Nanobody mutations against an ArpU family phage transcriptional regulator

The target is an ArpU family phage transcriptional regulator from Aerococcus christensenii.

Target sequence: MLDLINEKQTIASVTAFLKEYATIKRLSGIIGKVTTDYSFLPSSVPSSSDGPMFRILERREKAQNQVKAIHEAFELLSEEGKELLRLKFTIEPKMTDENIAYRLGVSSASYYRLLKKYKIQFAEAYKGGELLVFKE

Starting nanobody, numbered sequentially rather than by an antibody scheme: EVQLVESGGGLVQPGGSLRLSCAASGFTFSNYLMSWVRQAPGKGLEWVSYIPGYGTKNNYADSVKGRFTISRDNSKNTLYLQMNSLRAEDTASYYCARISVSRRTFDVWGQGTLVTVSS

Modelled complex:
Amino acid sequence: MLDLINEKQTIASVTAFLKEYATIKRLSGIIGKVTTDYSFLPSSVPSSSDGPMFRILERREKAQNQVKAIHEAFELLSEEGKELLRLKFTIEPKMTDENIAYRLGVSSASYYRLLKKYKIQFAEAYKGGELLVFKE
Amino acid sequence: EVQLVESGGGLVQPGGSLRLSCAASGFTFSNYLMSWVRQAPGKGLEWVSYIPGYGTKNNYADSVKGRFTISRDNSKNTLYLQMNSLRAEDTASYYCARISVSRRTFDVWGQGTLVTVSS
């Protein structure tokens, strides 16, 4: 059996990252989709990489790429895994673990086992394993 | 069809260098952890190195640290292993493999390329 990762630390890495989903999503839409096309902006927009408008557009583009990568990683999981992680991390108001387990039709024990499994699968799927924590 | 094809093996003297390549096709290369695994004659498989999709945290077996460098070029769908300061004990068939962390296995293998280190 191939045992390359520290599972506890990998689960913690994913949990910390996905807890920020709401923030990342909001940053991805800070000016709205129309302004992600830089050709739409007035010609008087500063061209300097240090300009306030450039920094706002850069932050939004980075967040948009992160949202895209998160959803691409979800698509690599099973339908159960995608739905479990979506309910846990991406909806508001947040559901309790108990209510998620009920909605998925699984026992509490099964839910926590699945949650750990799918967090590890997400860590593998996100940007080719960027969230994985490897053993020394 | 998912494929991994290794190249660059050959005969080299101790202290020499070789660079192995692995061409990947049939899957989104940048989404996967990739690995080099070797098998010395008459011995079992030995993991050598792995690299995440964006190459940010490479890892190596103790036996090759400081001598081997794993890298990848996602625009060319190619994995590399630069082997320097080669020793007789590095003689092996070298395999390119795709990692499935969740399945705890190497789920796609190449056919291997032979490296012989001999004086």
């Amino acid at each position: 059996m191939l045992d390359l990762i520290n599972e506890k630390q990998t689960i913690a890495s994913v949990t910390a990252f996905l807890k920020e989903y709401a923030t990342i999503k909001r940053l991805s839409g800070i000016i709205g989709k129309v302004t992600t096309d830089y050709s739409f902006l007035p010609s008087s927009v500063p061209s300097s990489s240090d300009g306030p408008m450039f920094r706002i557009l850069e932050r939004r583009e980075k967040a948009q790429n992160q949202v895209k990568a998160i959803h691409e990683a979800f698509e690599l999981l099973s339908e159960e895994g995608k739905e479990l992680l979506r309910l846990k991390f991406t909806i508001e108001p947040k559901m309790t673990d108990e209510n998620i387990a009920y909605r998925l039709g699984v026992s509490s024990a099964s839910y926590y086992r699945l949650l750990k499994k799918y967090k590890i699968q997400f860590a593998e799927a996100y940007k080719g394993g960027e969230l994985l924590v490897f053993k020394e | 069809e998912v494929q991994l094809v290794e190249s660059g093996g050959g005969l080299v003297q101790p202290g020499g260098s070789l660079r192995l390549s692995c061409a990947a096709s049939g899957f989104t290369f940048s989404n996967y952890l990739m690995s080099w695994v070797r098998q010395a004659p008459g011995k079992g498989l030995e993991w050598v190195s792995y690299i995440p999709g964006y190459g940010t945290k490479n890892n190596y077996a103790d036996s090759v640290k400081g001598r081997f460098t794993i890298s990848r070029d996602n625009s060319k769908n190619t994995l590399y292993l630069q082997m320097n300061s080669l020793r007789a004990e590095d003689t092996a068939s070298y395999y390119c493999a795709r990692i499935s962390v969740s399945r705890r296995t190497f789920d796609v293998w190449g056919q291997g390329t032979l490296v012989t280190v001999s004086s």

All structures and effects described here are computed, with each predicted complex scored at its interface, and none is measured.

Mutant 1. S102T leaves predicted binding essentially unchanged. In the nanobody's CDR3, S102 hydrogen bonds to the target's helical E124 through both backbone and side chain. Threonine keeps the hydroxyl and these bonds, and its extra methyl group comes with new packing against target Q121. The shared hydroxyl probably makes the two residues interchangeable here, with the added contact worth little. The starting design remains the reference.

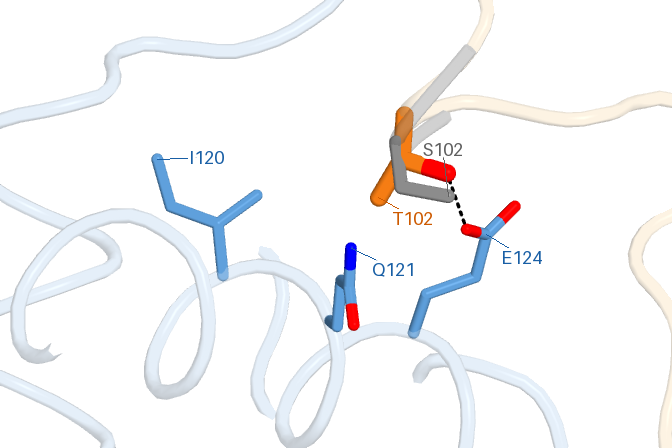
S102T beside target I120, Q121 and E124, with the old side chain in gray, the new one in orange and target residues in blue. Here and below, any dashes link polar atoms that lie close in one sampled model; the description keeps to bonds found in a majority of the models.

Mutant 2. Y50F is expected to enhance affinity greatly. The CDR2 tyrosine packs against target L4 and F134, loop residues from opposite ends of the chain, and phenylalanine has the same partners. The contacts alone therefore do not explain the gain. The only chemical difference is the hydroxyl, and a plausible reading is that this polar group is costly to bury against a hydrophobic patch. This mutant becomes the reference.

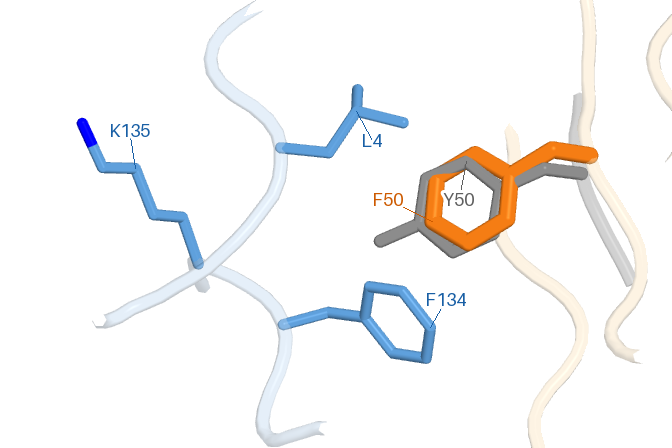
Y50F with target L4, F134 and K135.

Mutant 3. F50Y+I99A+V101M is predicted to bind far worse. The model finds no reliable placement for it, so its contacts cannot be read. In the reference, F50 lies against target L4 and F134, CDR3 I99 against target L2 and L4, and CDR3 V101 against target I5, E124 and L132. The mutations restore an unfavorable hydroxyl, shorten one hydrophobic side chain and make another longer and more flexible. The return to tyrosine probably contributes, given mutant 2, but the shares of the other mutations are unknown. The reference stays.

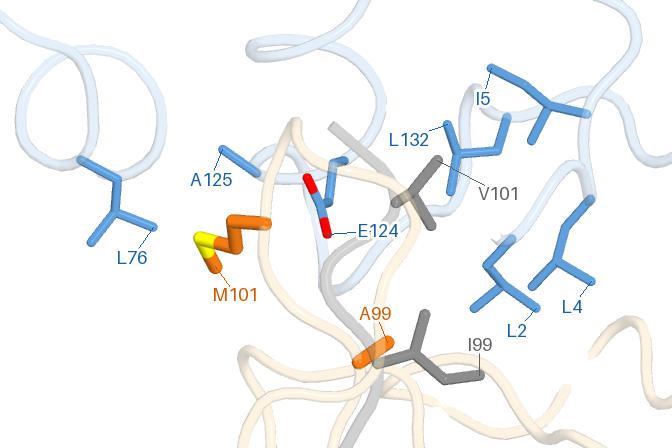
V101M and I99A laid onto the reference pose, with target L2, L4, I5, L76, E124, A125 and L132.

Mutant 4. I99R is superior by the score. The isoleucine packs on target L2 and L4, whereas the arginine lies against target E124 and forms a salt bridge with it. The whole pose shifts. Nanobody N31 now meets target L76, P52 meets target E130, and the L33 backbone hydrogen bonds to that of target G128. In exchange, L33 leaves target L132, and nanobody V101 loses both its packing on target I5 and its backbone bond to E124. Pairing a positive charge with the glutamate may drive the gain, although the rearrangement makes that hard to separate. I99R joins Y50F in the reference.

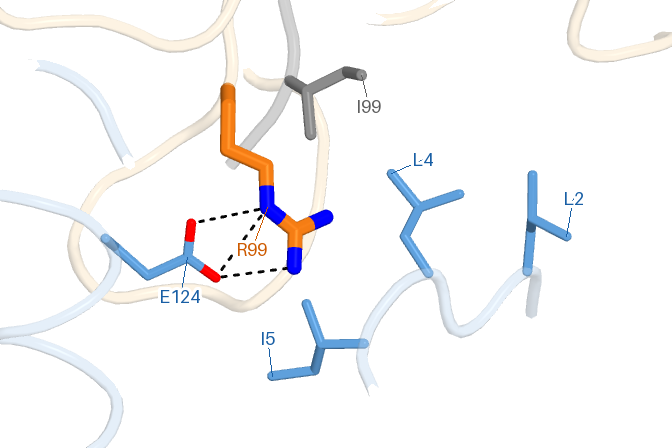
I99R with target L2, L4, I5 and E124.

Mutant 5. With Y54F+G55F+T105D, predicted binding is sharply reduced. In the reference, CDR2 Y54 packs on target K127 and E130, and the backbones of Y54 and G55 hydrogen bond to E130. In the mutant, F54 only grazes K127, F55 has no consistent partner, and neighboring T56 also loses its bond to E130. CDR3 position 105 makes no lasting contact as either threonine or aspartate. A bulky ring in place of glycine may reshape the CDR2 turn that holds E130, but no mutation is isolated. None is kept.

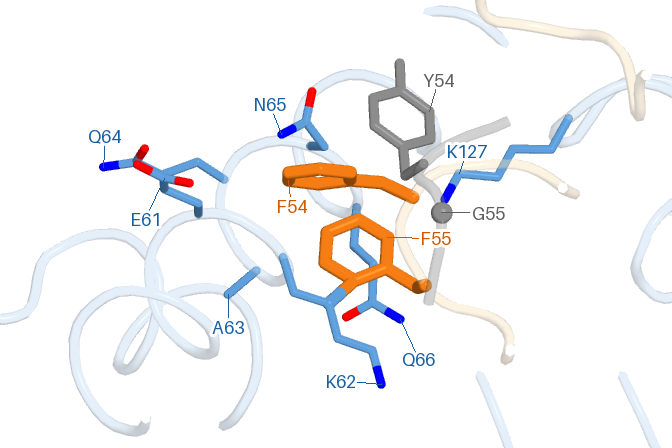
Y54F and G55F, with the old binder laid onto the new pose, shown with target E61 through Q66 and K127.

Mutant 6. Y32R+S100N+T105G is inferior by the score. These nanobody positions are all peripheral. Before and after, CDR1 residue 32 just brushes target L76 and G128, CDR3 residue 100 brushes target E124, and residue 105 has no regular partner. The losses appear elsewhere: nanobody N31, L33 and R104 stop packing on target L76, F134 and I5, respectively. This suggests an indirect effect on loop shape or position, which the contacts at the mutated sites do not explain. The reference is unchanged.

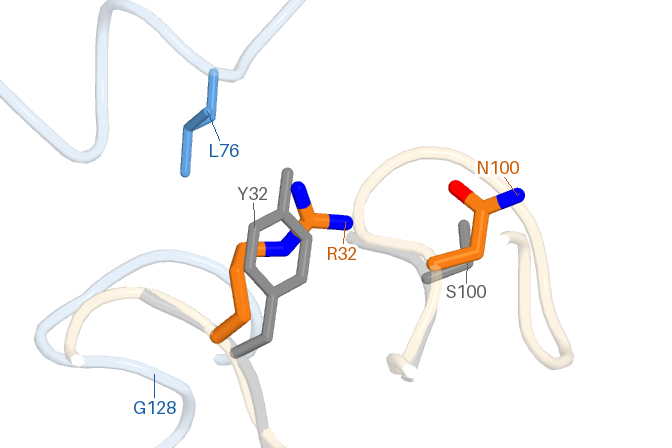
Y32R and S100N with target L76 and G128.

Mutant 7. Y32H+G53R+R104K is expected to reduce affinity greatly, and it yields no trustworthy pose. In the reference, Y32 is at the edge of the interface, while CDR2 G53 makes backbone hydrogen bonds with the backbone of target K127 and G128. CDR3 R104 forms salt bridges with target D3 and E7 and packs on I5. Lysine preserves that positive charge, but arginine at 53 adds a large side chain where the chains approach closely. Crowding there is a reasonable suspicion that this combination cannot confirm. The mutations are dropped.

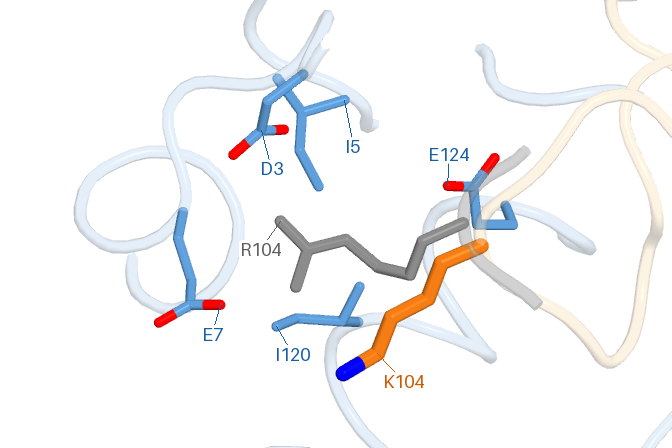
R104K laid onto the reference pose, with target D3, I5, E7, I120 and E124.

Mutant 8. P52N is about level with the reference by the score. The CDR2 proline packs against target E130, and the asparagine hydrogen bonds to it instead. Nanobody K57 also gains a bond to the E130 backbone. Meanwhile, nanobody G53 loses its backbone bond to target K127, and Y54 and G55 lose theirs to E130. The loop seems to trade one polar network for another of similar value. The reference keeps its proline.

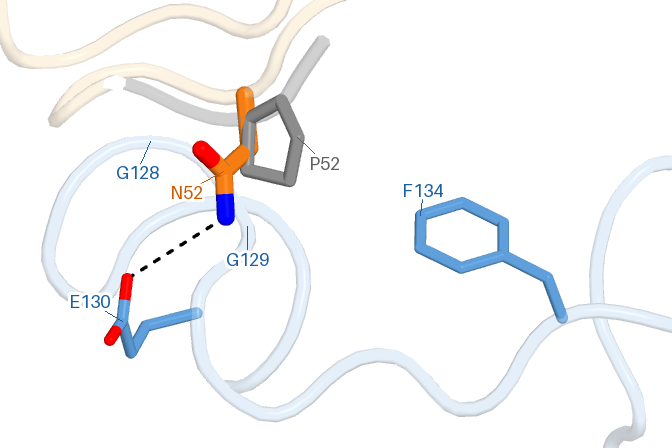
P52N with target G128, G129, E130 and F134.

Mutant 9. L33Q is predicted to bind much worse, with no dependable docked arrangement. In the reference, this CDR1 leucine packs on target F134 while its backbone hydrogen bonds to target G128. Glutamine could in principle make the same backbone bond, so the side chain is the likelier cause. Its polar amide is probably a poor replacement for hydrocarbon against the aromatic ring. L33 is retained.

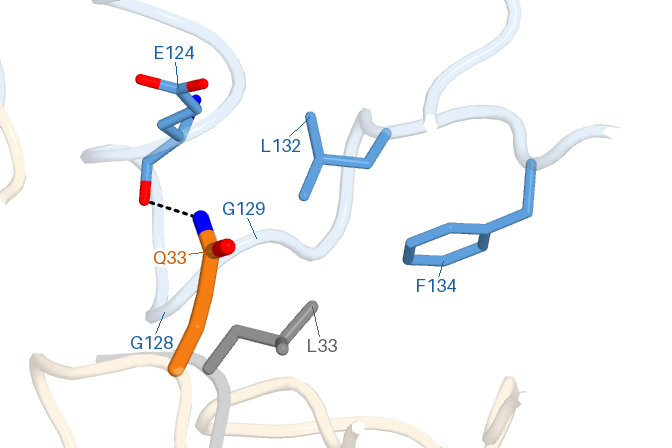
L33Q with target E124, G128, G129, L132 and F134.

Mutant 10. G53S is far inferior by the score and cannot be placed on the target with confidence. This single mutation tests the CDR2 glycine whose backbone pairs with target K127 and G128. Even a small side chain may obstruct that approach, or the turn may need backbone angles that only glycine adopts easily. Either explanation also fits mutant 7, which has arginine here. G53 stays in the reference.

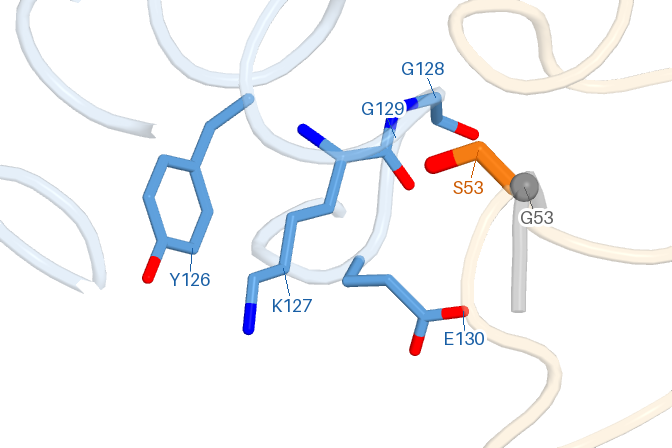
G53S laid onto the reference pose, with target Y126, K127, G128, G129 and E130.

Mutant 11. For F50Y+G53A+Y54H, predicted binding is greatly reduced, and no reliable complex emerges. All the mutations fall in CDR2, where F50 packs on target L4, G53 pairs with the target backbone, and Y54 rests against target K127 and E130. Mutants 2 and 10 already argue against tyrosine at 50 and a side chain at 53. With both present, little can be learned about histidine at 54. The reference holds.

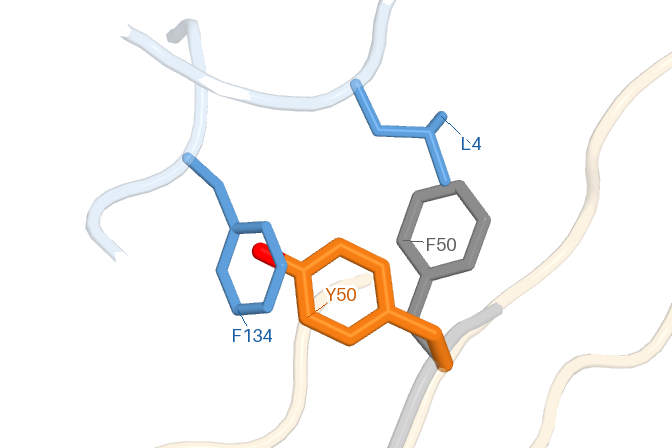
F50Y laid onto the reference pose, with target L4 and F134.

Mutant 12. P52I+R99I+R104K is predicted to bind better. In CDR2, I52 keeps the proline's packing on target E130 and also reaches target F134. In CDR3, the restored I99 gives up the E124 salt bridge and returns to target L2 and L4. K104 keeps a salt bridge to target E7, but replaces the arginine's D3 and I5 contacts with packing on M1 and L2 and a backbone bond to L2. Nanobody L33 and V101 regain target L132 and I5, and K57 bonds to the E130 backbone. Backbone bonds from nanobody L33, G53 and Y54 to target G128, K127 and E130, respectively, are lost. Broader hydrophobic packing plausibly outweighs these polar losses, though no single mutation can be credited. This becomes the reference, carrying Y50F, P52I and R104K relative to the start.

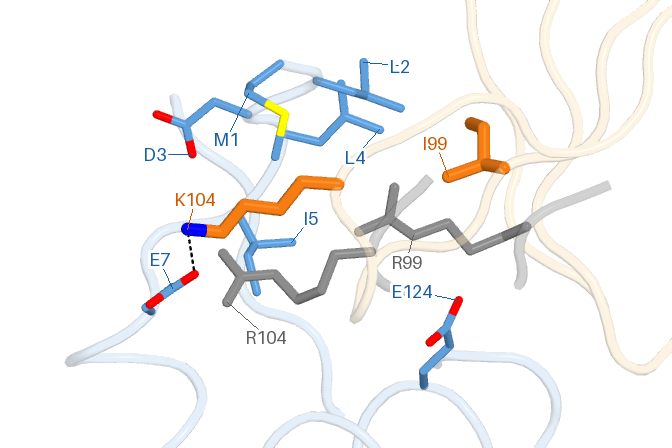
R104K and R99I with target M1, L2, D3, L4, I5, E7 and E124.

Mutant 13. I52F is expected to reduce affinity substantially. The CDR2 phenylalanine keeps the isoleucine's contacts with target E130 and F134 and adds G129. Across the interface, however, nanobody I99 separates from target L2 and L4, and K104 from target M1. The ring may be too large, tilting CDR3 away from the target's N-terminus. A size limit would fit the tolerance of proline, asparagine and isoleucine here. The reference keeps I52.

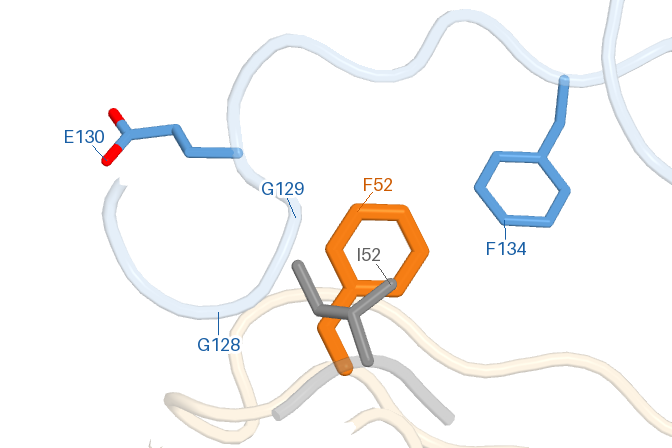
I52F with target G128, G129, E130 and F134.

Mutant 14. T56F is predicted to bind worse. The CDR2 threonine hydrogen bonds to target E130, while phenylalanine makes only glancing contact with it. Nanobody I52 also stops packing on E130. A small hydroxyl-bearing residue probably suits this acidic partner better than a ring with no hydrogen bond donor. T56 is retained.

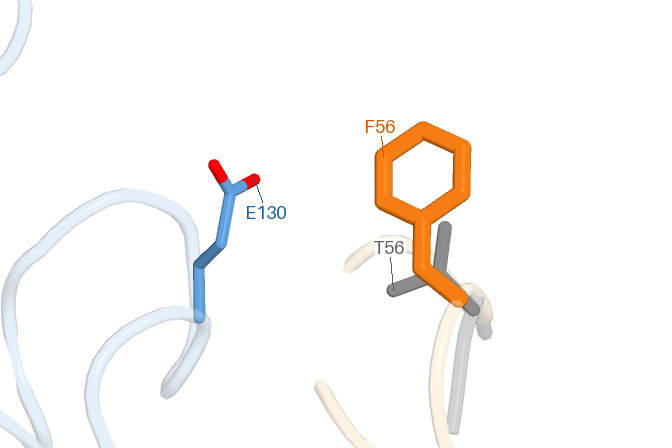
T56F with target E130.

Mutant 15. N31L+L33T+V101Y is much inferior by the score. In CDR1, L31 packs on target L76, which the asparagine only skims, but T33 loses the leucine's hold on target L132 and F134 and merely brushes G128. In CDR3, Y101 keeps the valine's contacts with target I5, E124 and L132 and extends to L4 and F134. Nanobody S102 gains target Q121, while I99 loses target L4. The new contacts evidently do not compensate. Losing L33 is a likely cost, in line with mutant 9, and the tyrosine may also crowd I99, but these effects are not separated. The reference stands.

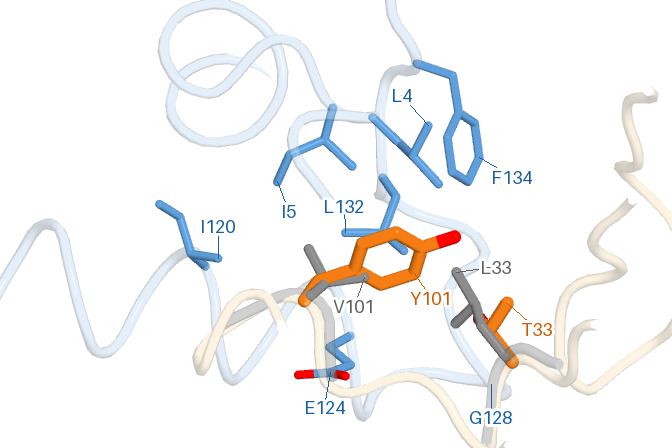
V101Y and L33T with target L4, I5, I120, E124, G128, L132 and F134.

The best design is mutant 12, which differs from the start by Y50F+P52I+R104K. It has a confidently modelled interface and is predicted to bind far better than the starting nanobody.

Final sequence: EVQLVESGGGLVQPGGSLRLSCAASGFTFSNYLMSWVRQAPGKGLEWVSFIIGYGTKNNYADSVKGRFTISRDNSKNTLYLQMNSLRAEDTASYYCARISVSRKTFDVWGQGTLVTVSS

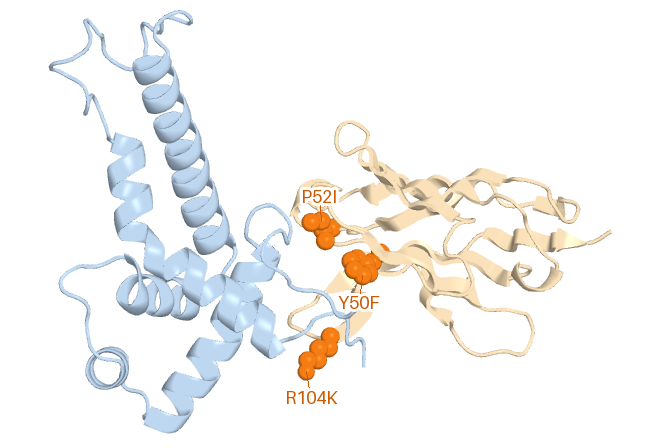
The final complex, with the target in pale blue, the binder in pale orange and the side chains that differ from the start as orange spheres.

The predictions favor a binder that covers the hydrophobic surface formed by the target's two ends: L2, L4 and I5 together with L132 and F134. Nanobody L33, F50, I52, I99, V101 and F106 provide this cover. The clearest preferences are phenylalanine over tyrosine at 50, leucine over a polar residue at 33, and a side chain of moderate size at 52. Position 99 can use either isoleucine against the target's leucines or, in a shifted pose, arginine against its E124.

Around that surface, the models favor glycine at nanobody position 53 against the target backbone at G128, with Y54 resting on target K127. Target glutamates need polar partners: T56 for E130, serine or threonine at 102 for E124, and a positive residue at 104 for E7. The changes to avoid are a side chain at 53, an aromatic ring at 52 or 56, and polar groups at 33 or 50. Extra contacts at one site do not ensure better predicted binding, especially when packing is lost elsewhere.